A protein surface that mixes exposed hydrophobic side chains with charged ones poses a double problem: a binder has to cover the grease without stranding the charges away from water. The site on the bacterial damage-inducible protein DinB is such a surface, built from helices, loops and a short stretch of strand. Its partner here was a 68-residue minibinder with an N-terminal strand and three helices. All structures were predicted, and every effect on binding was computed from them rather than measured.

The target sequence: MARYNLWMNDKLYALVGKLDDAERKRDRGAFFRSIHGTLNHLLLADRRWMGRFTGDEERFAVRDASGRAIEITSLSQELYADFDDLSRERARTDADILAWVHQIDEQALSGDLTFTRGARC

The starting binder: GKTYRVSPRSFLSRGKPVFPFIKDTDDPEEIFKIVEAVAMAEDYNTVEVDDDDDEELTPEDLEEILLS

Predicted starting complex, target first:
């Protein structure tokens, strides 16, 4: 469960870490353009979901080098240009998710967030 | 309109189907394919579509949900 995602991200970042920075950032025509852009998206999505599940948006805000919360305006937004920074935040996020899982009960696991296009639920 | 559901359970298990298929490789093209496969699986496994449409989750749908 949460351990699978942590282990998956460890393997994935180890693979990506073998590449030069230029290769990670090469525009490959993917929706998020590059490998780096795709990893950036995955981190963004995870932190957004965690803020919503916990109700603690401030805790899970993505922060720049100054510690300021980054406003999310696009799925393809570059949160971290430096791969080492991105990797550290990925690892921190996975640790936070795992800690959260250890604190929640079955009722919280079954709670749904519902979205309807063009209208509020 | 379409209804989308996201639960902590679906979120926490989103990568499980892909994890066994992450191969050790040095090839940039293989690494990109793996990264892209993970991203598609996680986006689709986190969000459930709950209407009678057989439509896949689109990037526009995901953007509306995540940025809303």
């Amino acid at each position: 469960m949460a351990r699978y995602n942590l282990w998956m991200n460890d393997k994935l970042y180890a693979l990506v870490g073998k590449l030069d920075d230029a290769e990670r950032k090469r525009d490959r025509g993917a929706f998020f353009r590059s490998i780096h852009g795709t990893l950036n998206h995955l981190l963004l999505a995870d932190r957004r979901w965690m803020g919503r599940f916990t109700g603690d948006e401030e805790r899970f805000a993505v922060r720049d080098a100054s510690g300021r919360a980054i406003e999310i305006t696009s799925l393809s937004q570059e949160l971290y240009a430096d791969f080492d920074d991105l990797s550290r935040e990925r690892a921190r996020t996975d640790a936070d998710i795992l800690a959260w899982v250890h604190q929640i009960d079955e009722q919280a696991l079954s709670g749904d967030l519902t979205f309807t296009r063009g209208a509020r639920c | 309109g379409k209804t989308y559901r996201v639960s902590p359970r679906s979120f926490l298990s989103r990568g499980k189907p892909v994890f066994p298929f992450i191969k050790d490789t040095d090839d940039p093209e293989e690494i990109f394919k793996i990264v892209e496969a993970v991203a598609m699986a996680e986006d689709y496994n986190t969000v459930e579509v709950d209407d009678d449409d057989d439509e896949e989750l689109t990037p526009e749908d995901l953007e509306e949900i995540l940025l809303s």

Each design added replacements to the best design so far and was compared with it. Replacements always refer to the binder, and DinB's residues are identified as such.

The first design, with V6L, L12A, E29D and I65V, ranked level with the start. On the strand, leucine kept valine's contacts with DinB's W49, F53 and F115, and the smaller V65 in helix 3 still reached target W49 and F115. A12 in helix 1 gave up target W100 and V101 with no apparent net cost, while D29 preserved a salt bridge to target R28.

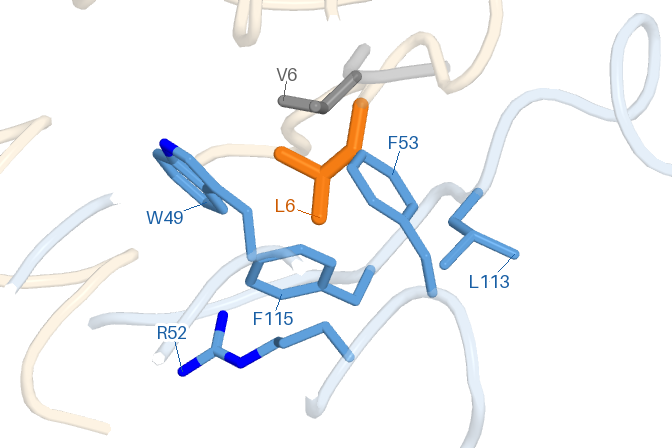
V6L among DinB's W49, F53 and F115, with the old side chain gray, the new one orange and target residues blue. Throughout, dashed lines are the polar contacts of just the one model drawn; only those that persist from model to model count as bonds in the text.

K23E, D43E, L62H and I65T together were disfavored by the calculation. The model could not place this binder reliably, so its new contacts are unknown. Previously, D43 in helix 2 had hydrogen-bonded to DinB's H41, while L62 and I65 in helix 3 covered target L75, W49 and F115. Making both nonpolar side chains more polar may have been costly.

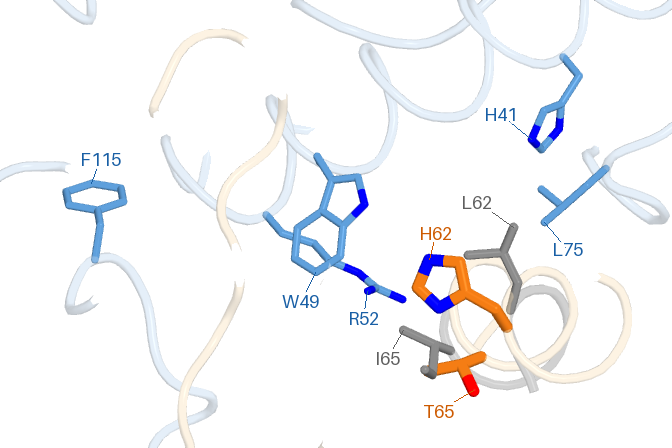
I65T and L62H with DinB's W49, L75 and F115.

A design carrying T3D, L12N, I22V and E42D also ranked worse, again with an uncertain binding position. L12 had rested against DinB's W100 and V101, and both loop residue I22 and helix 2's E42 against target M8. Polar asparagine and shorter side chains might cover these surfaces poorly, but no single culprit could be identified.

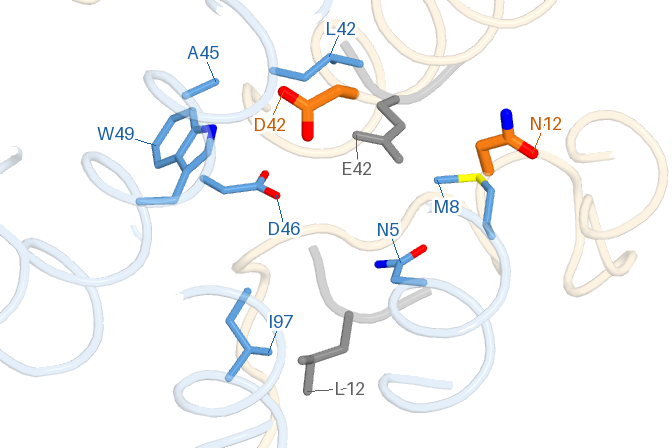
L12N and E42D, overlaid on the earlier design's pose, near DinB's N5, M8, L42 and D46.

Y4F, S7T, D26T and S68N made no real difference to the calculation. F4 retained the backbone pairing with DinB's F115 and added nonpolar contact with it, and T7 settled against target D112. Meanwhile T26, in a loop, lost the salt bridge to target K18, and terminal N68 lost a side-chain hydrogen bond to target R52. Gains and losses may have canceled.

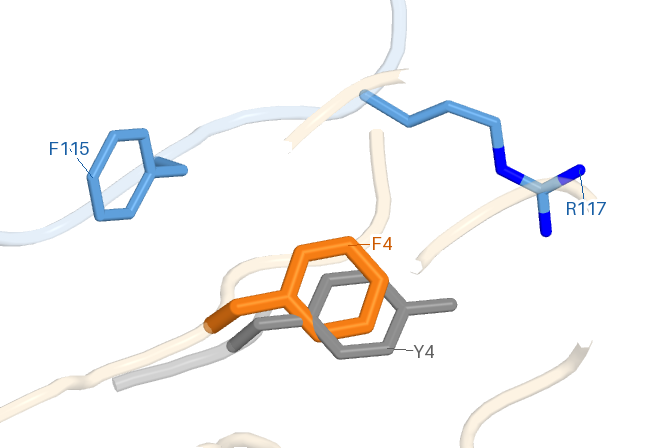
Y4F beside DinB's F115 and R117.

With F19Y and I65Y, the binder was less likely to bind, by the model. F19 in helix 1 had touched DinB's Y4, W7 and M8, but tyrosine kept only M8. Y65 held on to target W49 while losing F115 and a backbone hydrogen bond to R52. The binder's P8 also left its hydrophobic partners, suggesting that the disturbance had spread.

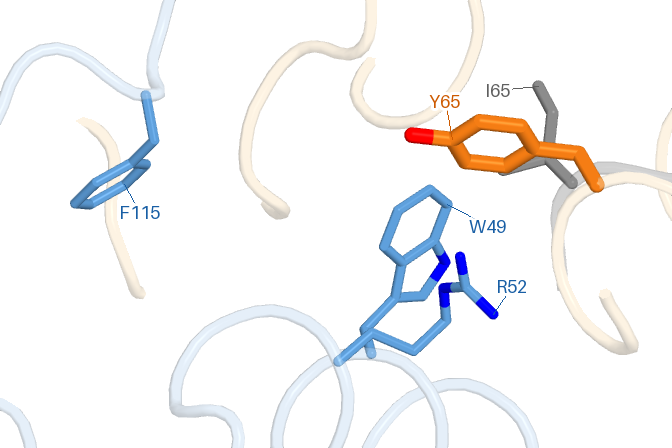
I65Y with DinB's W49, R52 and F115.

K16V and F19W, both in helix 1, left the ranking essentially unchanged. Valine traded DinB's Y4 for its M1, and tryptophan spread across target M1, Y4, N5 and M8 while losing W7. A larger ring apparently fitted here without offering an advantage.

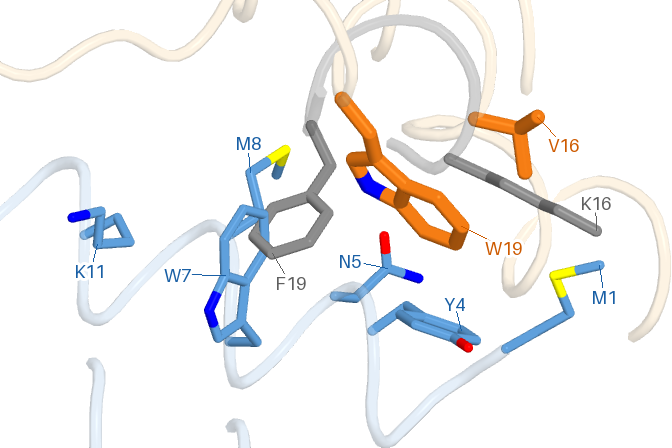
F19W and K16V near DinB's M1, Y4, W7 and M8.

The calculation was similarly indifferent to G15K, I31V, F32R and P59A. Lysine in helix 1 made side-chain hydrogen bonds to DinB's N5 and N9. In helix 2, V31 maintained contact with target L15, V16 and L19, and R32 stayed against target R28 and I35 despite the like charge. A59 still touched target F31.

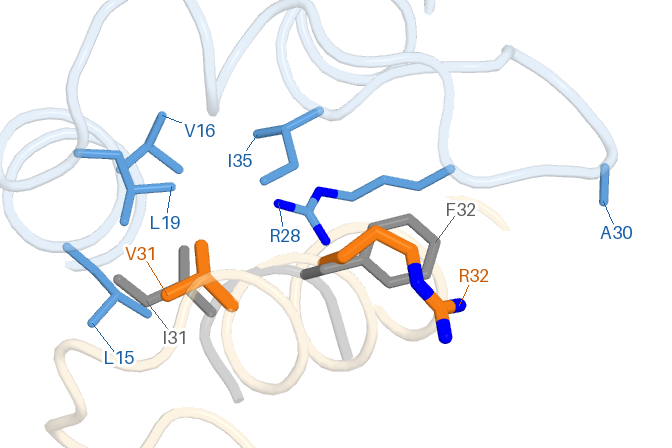
I31V and F32R with DinB's L15, V16, L19, R28 and I35.

G1Q with K23Y was neither favored nor disfavored. The N-terminal glutamine gained contact with DinB's T116, while tyrosine, like the loop lysine before it, only grazed target L15. Both positions seemed peripheral.

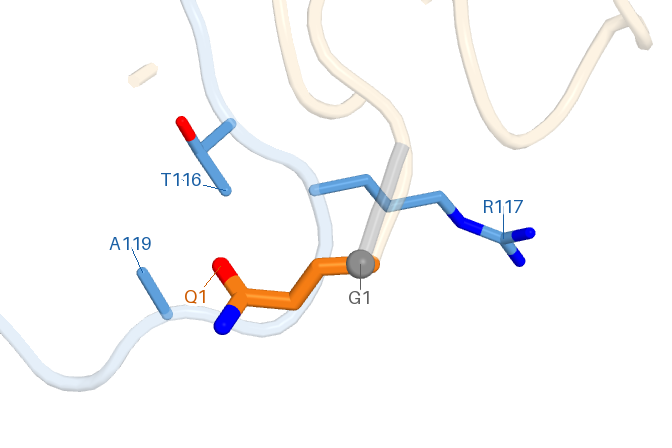
G1Q near DinB's T116 and R117.

Y4W, G15A, F19L and L66V were computed to be about neutral. Tryptophan lay along DinB's F115, T116 and R117, alanine touched target N5 and M8, and leucine kept phenylalanine's partners. In helix 3, the shorter V66 no longer reached target A45, perhaps offsetting those additions. The starting binder remained the best design so far.

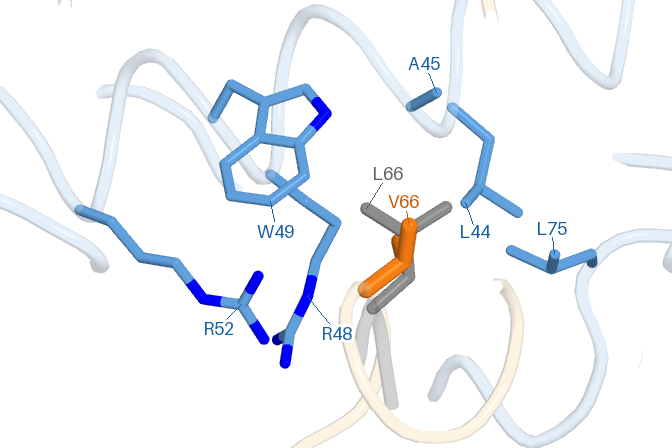
L66V with DinB's A45, R48, W49 and L75.

The combination of S7T, F19L, E42M and E64D ranked much like the start. T7 met DinB's G111 and D112, and L19 extended to target K11. Methionine kept glutamate's contacts with target M8 and L42 while removing a negative charge near target D46, but D64 in helix 3 lost touch with target R117.

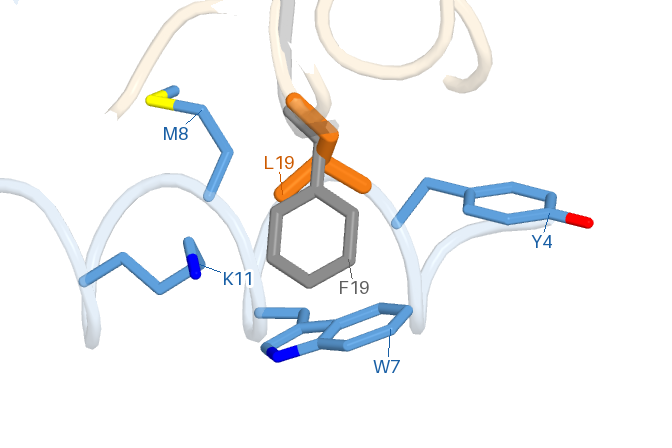
F19L beside DinB's Y4, W7, M8 and K11.

F19M, E42V, P59M and E64Q were favored by the calculation, and this became the best design so far. M19 exchanged DinB's Y4 for K11 while keeping W7 and M8. V42 covered target M8 and L42 without a charge next to D46, M59 stayed on target F31, and Q64 only brushed target R117. Relieving repulsion may have helped, but E42M had removed the same charge without a net gain, so the credit belonged to the set.

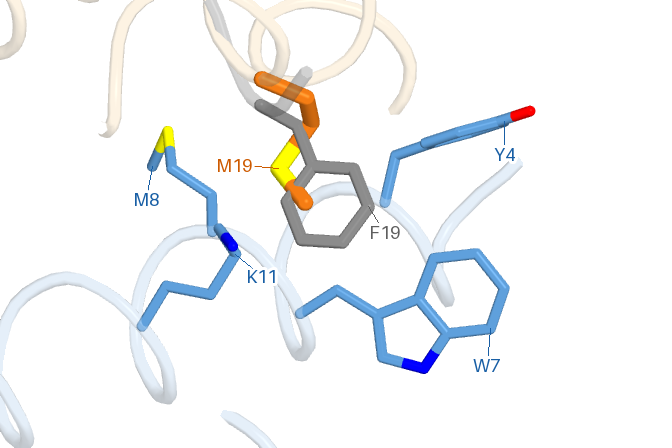
F19M beside DinB's Y4, W7, M8 and K11.

On this new background, V6I, D24Q, E55L and I65S were computed to be unfavorable. I6 kept its aromatic neighbors, and L55 in a loop hardly reached the target. The likelier costs were Q24, which reduced a salt bridge with DinB's K18 to a hydrogen bond, and the small, polar S65, which lost target W49. The binder's L62 and L66 shed contacts too.

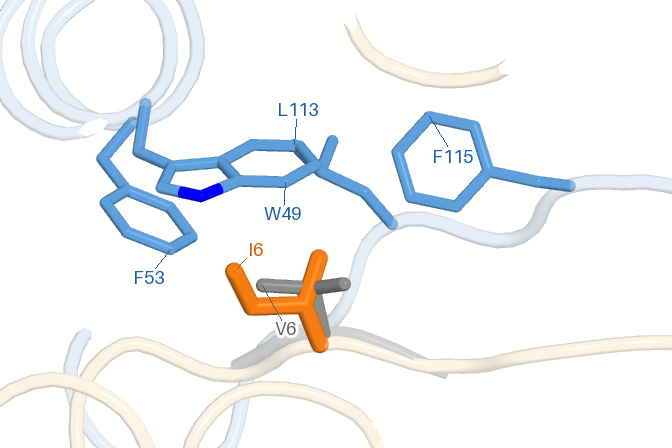
V6I with DinB's W49, F53, L113 and F115.

P8I and G15N in helix 1 produced no clear shift in the ranking. Isoleucine kept proline's contacts with DinB's F53, W100 and L109 and added a backbone hydrogen bond to target G111, and asparagine hydrogen-bonded to target N5. However, the binder's R9 lost its backbone bond to target L109, possibly evening things out.

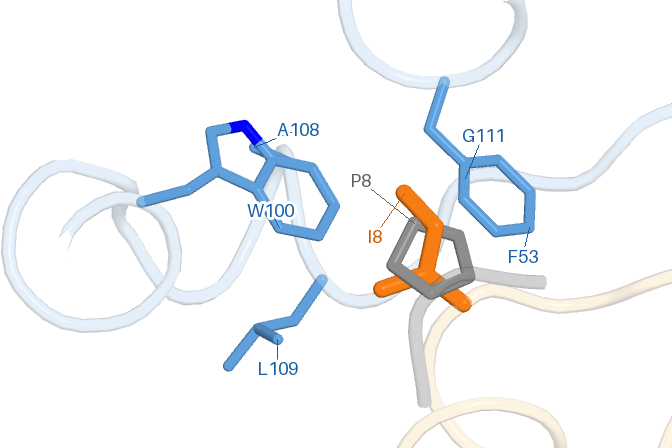
P8I among DinB's F53, W100, L109 and G111.

Y4F paired with G15A ranked better, and both were carried forward. F4 added contact with DinB's F115 while preserving the strand pairing. Where glycine had scarcely met the target, alanine's methyl group touched DinB's Y4, N5 and M8, and alanine also generally stabilizes helices. Each replacement had appeared earlier in a neutral design, so their value seemed to depend on context.

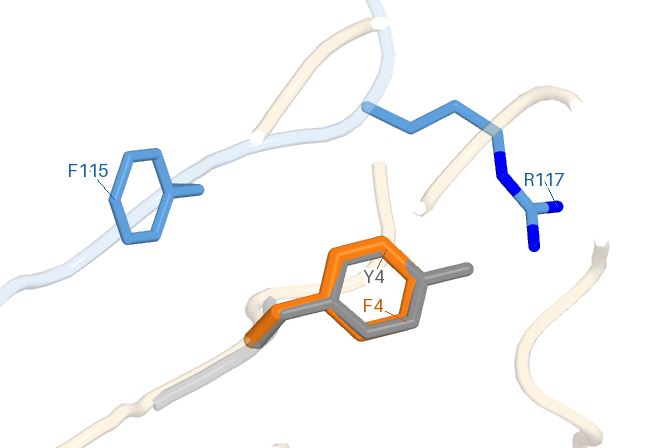
Y4F against DinB's F115 and R117.

Adding K2R, S7T, M40F and E48R made the binder more likely to bind, by the model, giving a new best design so far. R2 kept the backbone hydrogen bond to DinB's R117, and T7 lay against target D112, which serine had only skimmed. F40 in helix 2 grazed target F31 and F32, and loop residue R48 made no lasting contact. These modest changes did not clearly explain the gain.

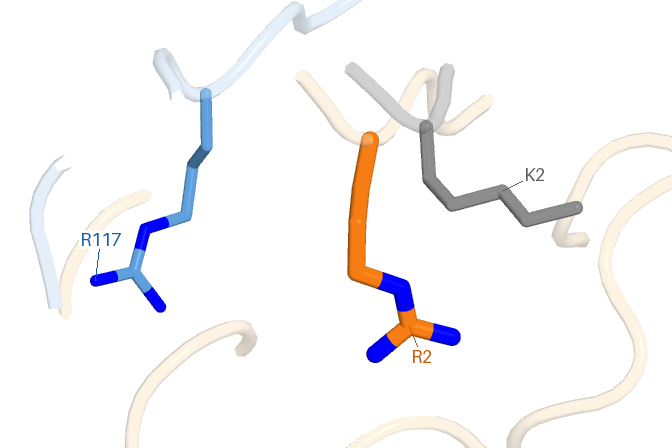
K2R next to DinB's R117.

The calculation disfavored V6F, S13G, K23R and E29Q. Phenylalanine kept DinB's W49 and F53 but traded F115 for L113 and T114. G13 largely withdrew from target M1 and may have loosened helix 1, while Q29 made a hydrogen bond to target R28 in place of a salt bridge. R23 remained marginal.

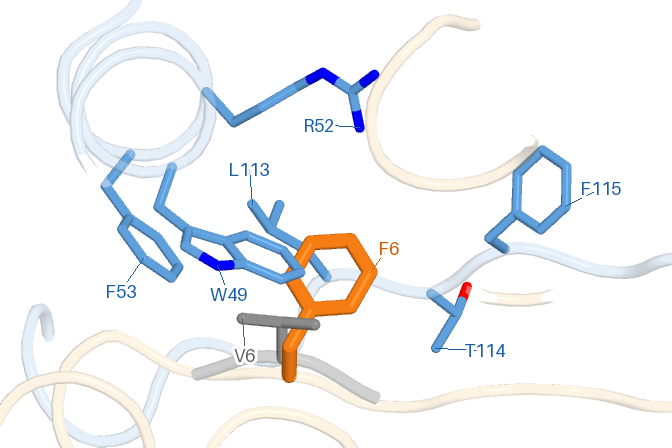
V6F with DinB's W49, F53, T114 and F115.

F11Y with D61S ranked worse as well. F11 in helix 1 had nestled among DinB's D46, W49, M50, F53, I97 and W100. Tyrosine hydrogen-bonded to target D46 but lost M50 and I97, suggesting that its hydroxyl drew the ring out of the hydrophobic pocket. S61 in helix 3 also forfeited the salt bridge to target R117, so either replacement could have been responsible.

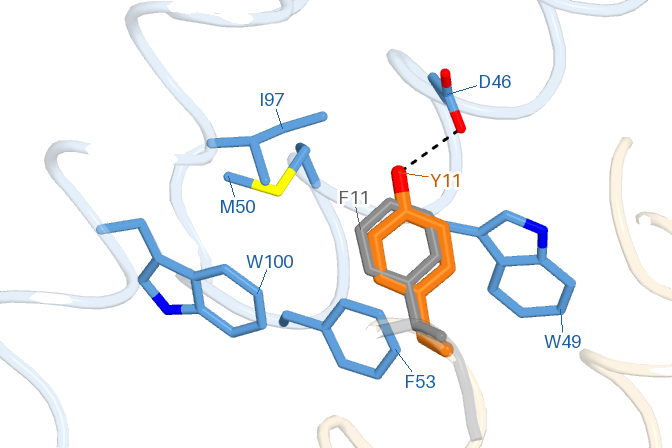
F11Y among DinB's D46, W49, M50, F53, I97 and W100.

The best design overall combined K2R, Y4F, S7T, G15A, F19M, M40F, E42V, E48R, P59M and E64Q. It ranked far better than the start and had a confidently predicted interface.

Its sequence: GRTFRVTPRSFLSRAKPVMPFIKDTDDPEEIFKIVEAVAFAVDYNTVRVDDDDDEELTMEDLEQILLS

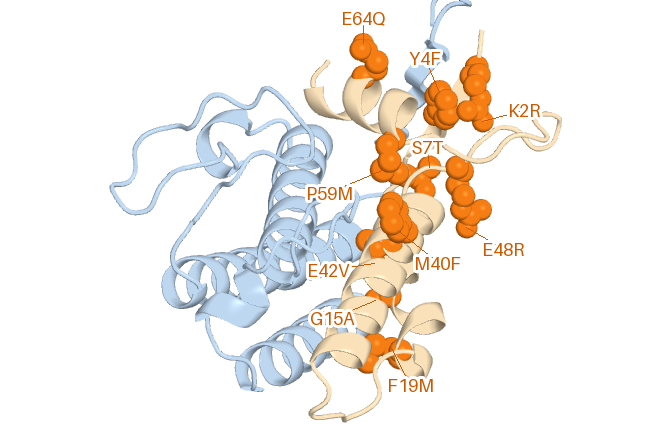
The final complex, with DinB pale blue, the binder pale orange and side chains that differ from the start as orange spheres.

For DinB, the predictions favored a binder that paired its backbone at positions 2, 4 and 6 with the target's strand and covered the aromatic patch around target W49, F53 and F115. That patch took phenylalanine at binder position 11 and compact aliphatic side chains at 6 and 65, supported by P8 and L66. Along target M8, the preferred combination was alanine at 15, methionine at 19 and valine at 42, while the binder's I31, F32 and V35 extended the nonpolar cover. Acidic residues at 24, 26, 29 and 61 met DinB's K18, R28 and R117.

Because replacements came in groups, the warnings were tentative. Every design with a polar or hydroxyl-bearing side chain at 65 ranked worse, as did those with tyrosine at 11 or 19, isoleucine or phenylalanine at 6, or no negative charge at 24, 29 or 61. The predictions favored keeping the center nonpolar and closely fitted, with complementary charges around its rim.